The target was the antitoxin SocA-like Panacea domain-containing protein from Euryarchaeota.

Target sequence: MSEILKYNKLEKLKELIESMKGKTILTTKDLVLIILYAQNKPIYGRTLLFKEIFLLYMEVLKDYNDFEIQNPNFIPHHYGPYSFDIAEILNQLEWFGYIQRIGRKNSTSEKFELTDKGKNEIKETFEKLPDKLKKEIKRKRKGWDQLGTDGILRYVYQNYEKYKEKSKIKNKYKDIIWGCGRA

Starting minibinder sequence: LDMEKLNKLAEKYAKQNGGKFDRNVKQIKKIAETQAKMPLDIIVEKMGLQDVVRKHENGEELTEEEREEYELLENFYREQEEKALEKIERELN

Computed backbone of the complex, before any changes:
């Protein structure tokens, strides 16, 4: 019995590998490019960029069965959910000319946008998404930009409590976020 | 990973964009590895093979089944690395 189950797992692995050759895959790279492509303007700040990608993954993309989506591996961190995979991808995208970073690194004036090369890279992938999904991504990006860094962090801490555990700033949003009268 | 192809791509990148050869080699290699890892991570997660990968990376001994599973993952990864290098080559041409 145990050996039969082992052989079945190996055959399932072979089948999955073969099926992946024909599937549309949205990688962590694609998520970064998609959120930047969704509006024709920069995203203002590294924290805002990371939280917009987090919400894109957690709230917008998860309900669509037409494609496979790479997990960006968000973990609780000092300023909410953080992904080392996204940090690495941003460096690679900048190096190869898909994005440009404007302003001093890690400053309040830092902003991120696609280059023409970056737009060309993601254009076909974005346009192949279902029309309803494309509209939702654009609408959500617009709303998240309007919230700004403080607003998006408040929303994230209110709706994703596990990402508060390592936060250095959760008390800034305590009175509004909790609403429970715990104080 | 095909080091001769990697080195040639690093030279071509330097002619077009500048930079030090050793740094360009490292960056192109890192990009290819990252692109290959992305679809691999989906397979590993769907099949629950995280422990197989962790054991191999830590030098722990694999069972016979785990070795066969890892070989399939490694072959897929190598194919994806080659595709990533081919894409980089097209971008530089």
């Amino acid at each position: 019995m145990s050996e039969i189950l082992k052989y079945n797992k190996l055959e399932k692995l072979k089948e999955l590998i073969e099926s992946m050759k024909g599937k549309t895959i949205l990688t962590t790279k694609d998520l970064v490019l998609i959120i930047l492509y969704a509006q024709n303007k920069p995203i203002y700040g590294r924290t805002l960029l990371f939280k917009e990608i987090f919400l894109l993954y957690m709230e917008v993309l998860k309900d669509y069965n037409d494609f496979e989506i790479q997990n960006p591996n968000f973990i609780p961190h000092h300023y909410g959910p953080y992904s080392f995979d996204i940090a690495e991808i941003l460096n690679q995208l900048e190096w190869f000319g898909y994005i440009q970073r404007i302003g001093r690194k890690n400053s309040t004036s830092e902003k991120f946008e696609l280059t023409d090369k970056g737009k060309n890279e993601i254009k076909e992938t974005f346009e192949k998404l279902p029309d309803k999904l494309k509209k939702e991504i654009k609408r959500k990006r617009k709303g998240w930009d309007q919230l700004g860094t403080d607003g998006i962090l408040r929303y994230v801490y209110q709706n994703y409590e596990k990402y508060k555990e390592k936060s250095k700033i959760k008390n800034k949003y305590k009175d509004i976020i909790w609403g429970c009268g715990r104080a | 990973l095909d080091m001769e192809k990697l080195n040639k791509l690093a030279e071509k990148y330097a002619k077009q964009n500048g930079g030090k050869f050793d740094r360009n080699v490292k960056q192109i290699k890192k990009i290819a590895e990252t692109q290959a890892k992305m679809p691999l991570d989906i397979i590993v997660e769907k099949m629950g093979l995280q422990d197989v990968v962790r054991k191999h990376e830590n030098g722990e001994e694999l069972t016979e089944e785990e070795r066969e599973e890892y070989e399939l993952l490694e072959n897929f990864y190598r194919e994806q690395e080659e595709k990533a290098l081919e894409k980089i080559e097209r971008e530089l041409n």

Every structure and binding effect described here came from a prediction model and should be read as a plausible estimate, since none was measured.

Q27M+K30E left predicted binding essentially unchanged, so the starting design remained the baseline. In the binder's second helix, Met27 kept glutamine's contact with target Trp95 and also reached target Gln92. Lys30 had formed a salt bridge with target Glu88, whereas Glu30 put two negative charges together. Better packing may have offset the repulsion, but the paired substitutions could not establish that.

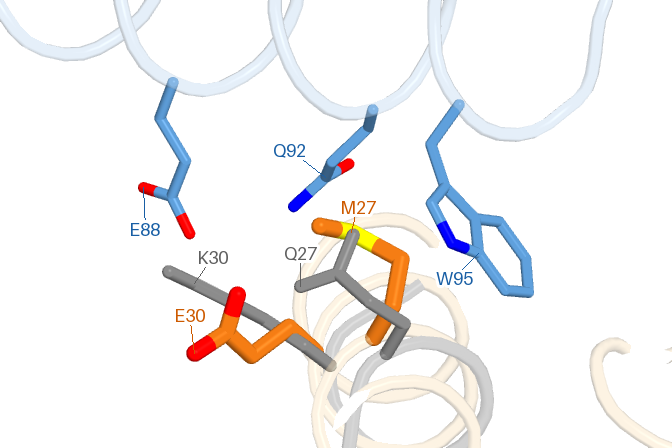
Q27M+K30E beside target Glu88, Gln92 and Trp95, with old side chains in gray, new ones in orange and target residues in blue. These views use one predicted model apiece and draw its polar contacts as dashes; some don't hold up in repeat predictions, and the text doesn't count them.

Q27F was predicted to be neutral and was not kept. The new ring lay against target Phe96 and Tyr98 instead of Trp95. Binder Ile28 and Ile31 also lost touch with that tryptophan while binder Arg23 reached it, suggesting that contacts were redistributed without net gain.

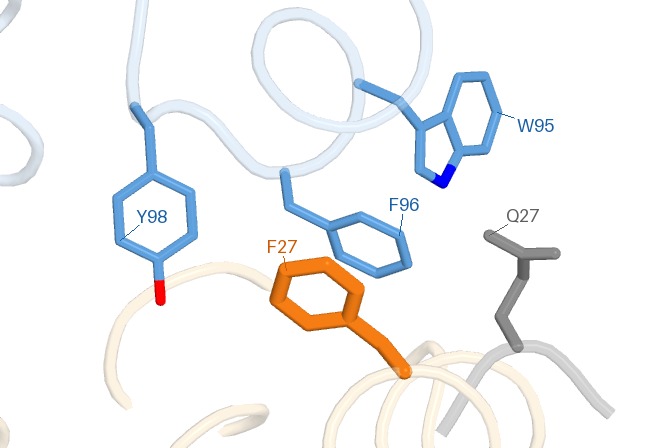
Q27F with target Trp95, Phe96 and Tyr98.

With I42K+M47L, predicted binding was reduced. Further along helix 2, Lys42 gave up isoleucine's contact with target Gln70 but formed a salt bridge with target Glu68 and a hydrogen bond to the backbone of target Ile69. Leu47 no longer reached target Lys9 as methionine had, and binder Thr34 lost its hold on target Gln92. The new polar bonds apparently did not make up for the losses.

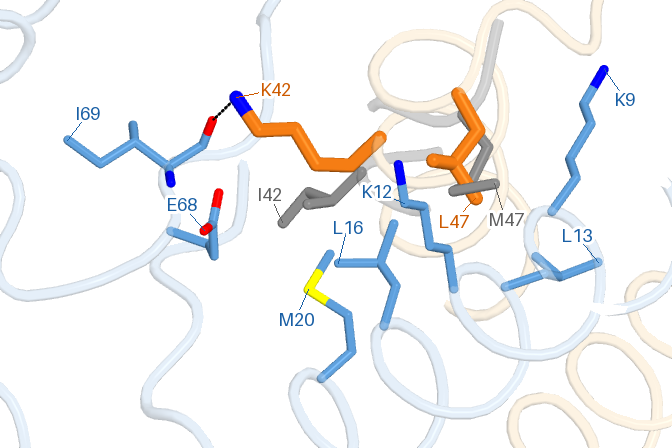
I42K+M47L among target Lys9, Leu13, Leu16, Met20, Glu68 and Ile69.

Q35R improved predicted binding and became the baseline. Gln35, in helix 2, had only grazed target Lys29, and arginine placed a positive charge near that lysine, which is normally unfavorable. Binder Glu91 gained a contact with target Tyr98, but the local contacts did not explain the improvement.

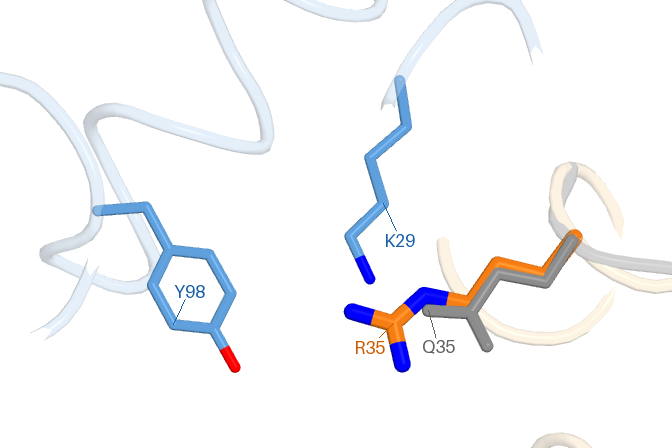
Q35R with target Lys29 and Tyr98.

The N24L mutant was less likely to bind, by the model. Both asparagine and leucine touched target Trp95 from helix 2. However, binder Tyr13 lost its hydrogen bond to that residue's backbone, and binder Ile28 lost its contact with the same tryptophan. Leucine usually suits an aromatic neighbor, but here it may have disturbed the side chains already gathered around the ring.

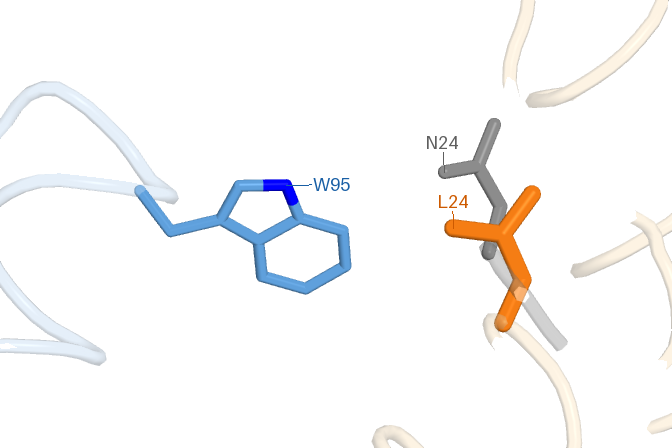
N24L beside target Trp95.

T34I was predicted to be strongly deleterious. Thr34, in helix 2, had rested against target Gln92 and hydrogen-bonded to it. Isoleucine, which has no hydroxyl, lost both interactions and met target Glu88 instead. A larger, wholly nonpolar side chain probably fitted poorly beside these polar residues.

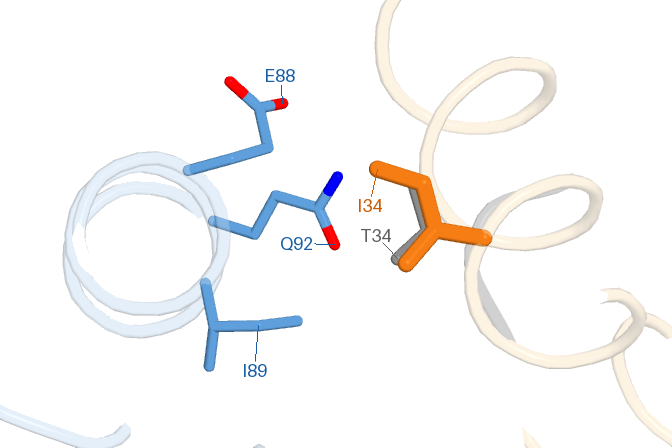
T34I near target Glu88, Ile89 and Gln92.

E69Q made no appreciable difference to predicted binding, and the baseline stayed as it was. In helix 4, glutamine lay against target Leu13 just as glutamate had, consistent with their similar size and shape. Elsewhere, binder Glu79 gained a salt bridge with target Lys21, while binder Ile42 lost contact with target Glu68.

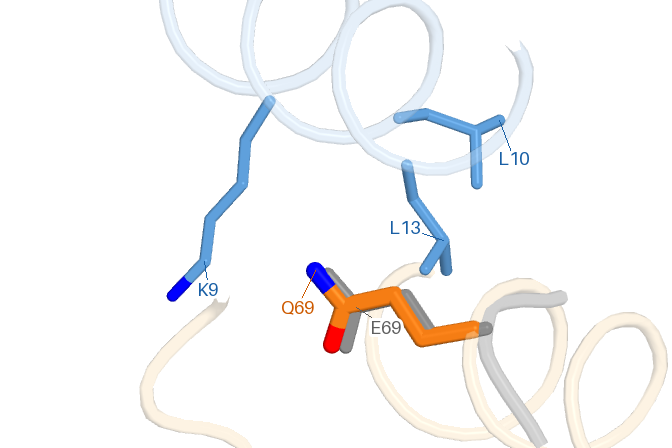
E69Q with target Lys9, Leu10 and Leu13.

M47F+G48Y was far inferior by the score. Phe47 touched the same target residues as methionine (Lys9, Lys12, Leu13 and Leu16), while Tyr48 found no stable partner where glycine had brushed target Lys9. Binder Tyr13 also lost its bond to the backbone of target Trp95. Glycine permits turns that other residues resist, so replacing it may have strained the loop after helix 2, though the rigid ring at 47 could also have been responsible.

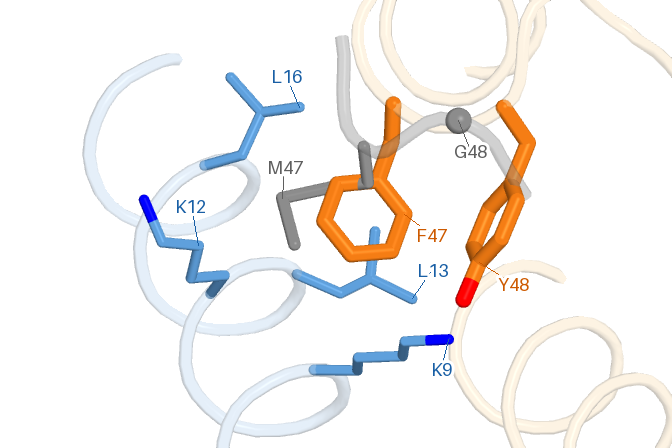
M47F+G48Y near target Lys9, Lys12, Leu13 and Leu16.

M38I+I88V was predicted to be beneficial, and both substitutions joined Q35R in the baseline. Ile38, in helix 2, retained methionine's contacts with target Thr27 and Gln70 but not Ile89. Val88, in helix 4, still met target Phe96. Binder Tyr13 gained a further hydrogen bond to target Trp95, and binder Ile31 and Ile42 reached target Phe96 and Ile25, respectively, although binder Thr34 lost its bond to target Gln92. The more compact side chains may have let the helices settle closer, but neither could be credited alone.

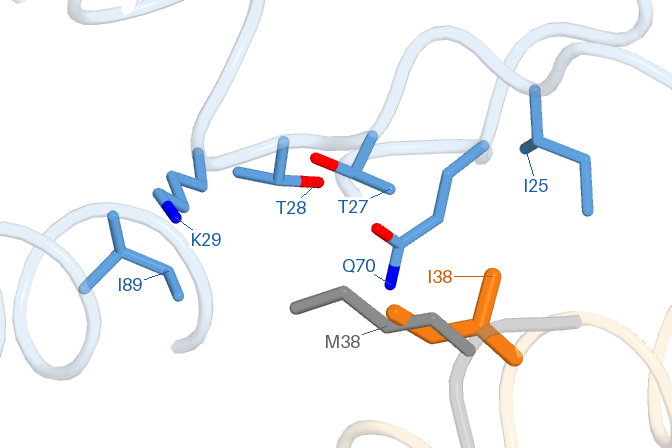
M38I among target Ile25, Thr27, Lys29, Gln70 and Ile89.

E69D+E79Q sharply reduced predicted binding. In this baseline, Glu69 formed a salt bridge with target Lys9 and touched target Leu13; the shorter aspartate kept the bridge but lost the leucine. Gln79, also in helix 4, gave up glutamate's salt bridge with target Lys21. The binder shifted, and its Tyr13 lost the hydrogen bonds to target Trp95, so the cost may have arisen partly far from the substitutions.

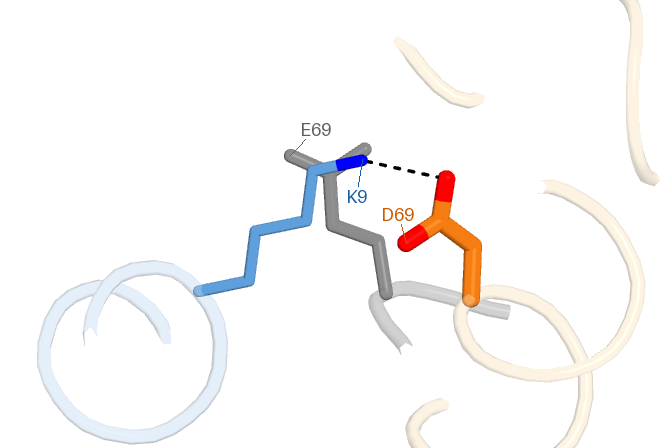
E69D beside target Lys9, with the old binder overlaid on the new pose.

E69Q, now on the baseline containing M38I+I88V, improved predicted binding and was carried forward. Glutamine kept the contact with target Leu13 and dropped the salt bridge with target Lys9, while binder Phe76 gained a contact with target Met20. Reaching the leucine may have mattered more than carrying a charge. The same substitution had been neutral earlier, so its value seemed to depend on the surrounding sequence.

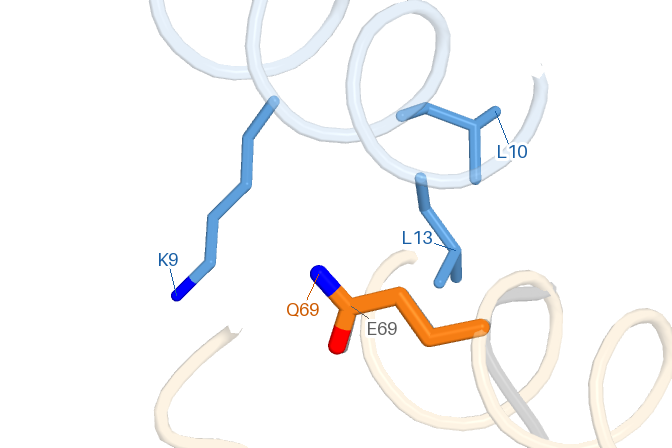
E69Q alongside target Lys9, Leu10 and Leu13.

By the model, the K46E mutant was much less likely to bind. Both side chains touched target Leu16 from helix 2, but only lysine formed a salt bridge with target Glu68. With no other contact changing, the charge reversal near that acidic residue was the likely cause.

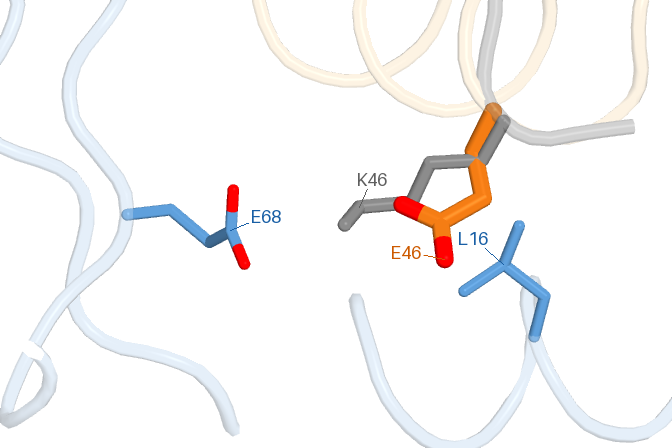
K46E with target Leu16 and Glu68.

I28W+E91W was inferior by the score. Trp28 met target Phe96 where isoleucine had met Trp95. In helix 4, Trp91 touched target Lys29, Gln92 and Phe96, but lost glutamate's salt bridge with that lysine and a backbone hydrogen bond with target Lys117. Binder Tyr13 and Ile31 also lost interactions with target Trp95. The added bulk seemed to create contacts at the expense of better-matched ones.

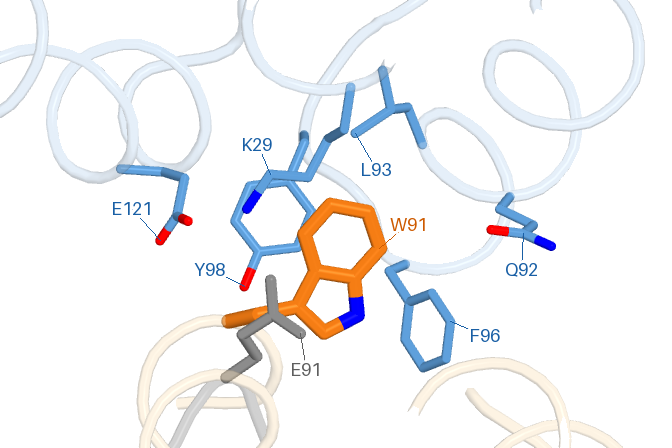
E91W among target Lys29, Gln92, Phe96, Tyr98 and Glu121.

Predicted binding was about the same with E45T, which was not adopted. Neither glutamate nor threonine made lasting contact with the target from this helix 2 position, which probably explained its tolerance.

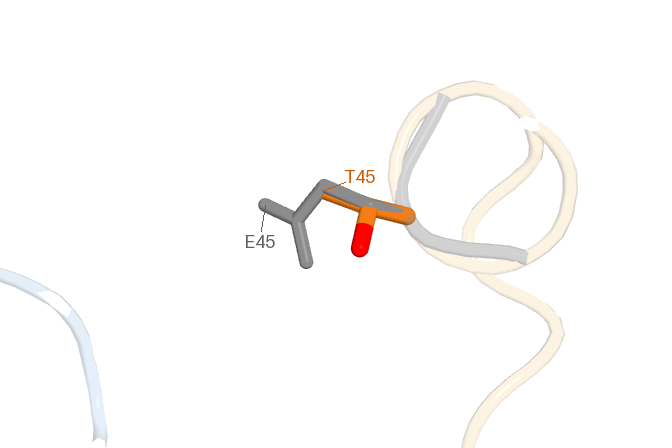
E45T, with no target residue near enough to be drawn.

Y13E+I28P was predicted to be deleterious. Tyr13, in helix 1, had hydrogen-bonded to target Trp95, and both it and Ile28 had lain against that residue. Neither replacement held a stable target contact. The binder moved, and its Lys30 lost the salt bridge with target Glu88. Proline may additionally have distorted helix 2, since it cannot donate a backbone hydrogen bond.

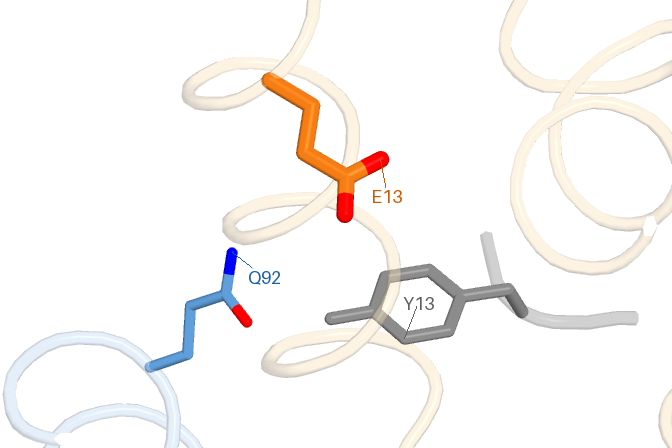
Y13E with target Gln92, the old binder superimposed on the new pose.

Q27S+I42V greatly reduced predicted binding. Ser27 only skimmed target Trp95, against which glutamine had rested. Val42 kept isoleucine's contacts with target Met20 and Glu68 but fell short of target Ile25. Shortening these side chains probably loosened the packing at two separate patches, although their individual costs were unknown.

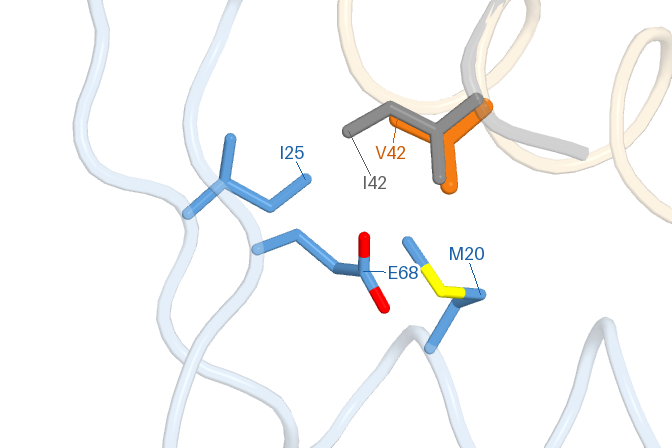
I42V with target Met20, Ile25 and Glu68.

P39R was neutral in the prediction and was left out. Pro39, in helix 2, had made only glancing contact with target Met20 and Ile25. Arginine pressed against both and hydrogen-bonded to the backbone of target Met20 and Lys23, while binder Phe76 lost its contact with that methionine. That loss, or the cost of immobilizing a long side chain, may have cancelled the gains.

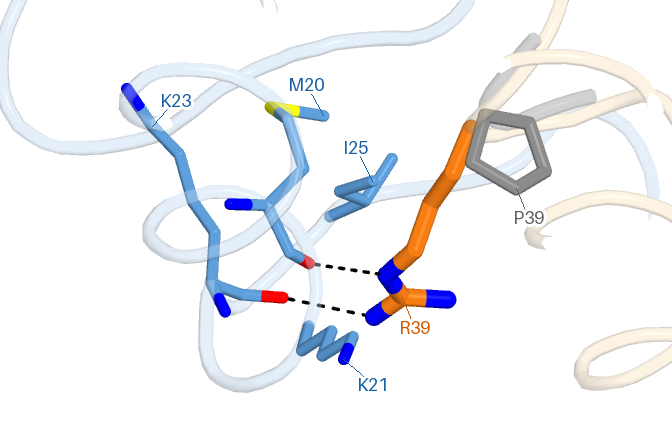
P39R near target Met20, Lys21, Lys23 and Ile25.

The Q27E+R35Q mutant was far less likely to bind, by the model. Glu27 lost glutamine's contact with target Trp95, and Gln35 had no stable partner where arginine had sat near target Lys29. Binder Leu92 also parted from target Phe96. Undoing the beneficial Q35R plausibly contributed, as may placing a negative charge by the aromatic patch.

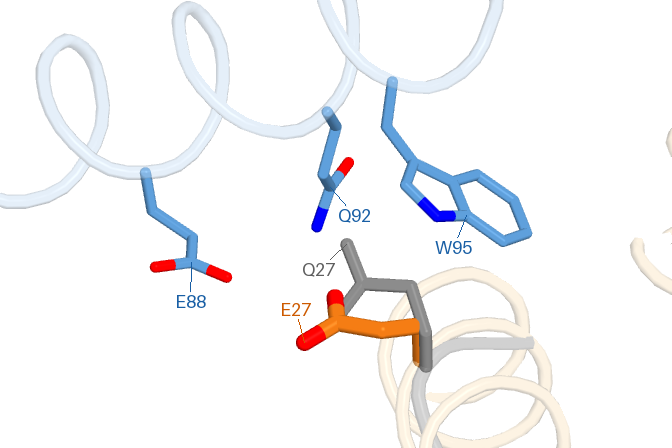
Q27E with target Glu88, Gln92 and Trp95.

The best design overall was Q35R+M38I+E69Q+I88V. Its predicted binding was greatly improved over the start, and its interface was modelled with confidence.

Final sequence: LDMEKLNKLAEKYAKQNGGKFDRNVKQIKKIAETRAKIPLDIIVEKMGLQDVVRKHENGEELTEEEREQYELLENFYREQEEKALEKVERELN

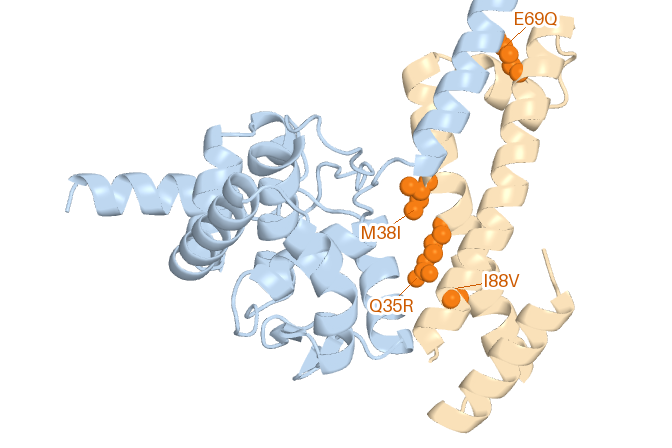
The whole final complex, with the target in pale blue, the binder in pale orange and the Q35R+M38I+E69Q+I88V side chains as orange spheres.

The predictions favored a binder that covered two hydrophobic patches on this target. Around target Trp95 and Phe96, that meant a hydrogen-bonding aromatic at binder position 13, amides at 24 and 27, and moderately sized aliphatic side chains at 28, 31, 88 and 92. Position 27 also tolerated phenylalanine. Along the target surface from Leu10 to Ile25, it meant nonpolar packing by binder Ile42, Ile43, Met47, Leu49, Leu72 and Phe76, with binder Gln69 long enough to reach target Leu13. Between the patches, the favored binder carried a compact Ile38 and an Arg35 whose benefit remained unexplained.

Complementary charges bordered these patches. The clearest preference was for a positive side chain at binder position 46, facing target Glu68. Binder Lys30, Glu79 and Glu91 paired with target Glu88, Lys21 and Lys29, respectively, though none was changed alone. The predictions argued against glutamate at binder position 46, isoleucine at 34 and leucine at 24. Less directly, the double mutants warned against tryptophans at 28 and 91, aromatic bulk at 47 and the loop glycine, shorter side chains at 27, 42 and 69, and changes that pulled binder Tyr13 away from target Trp95.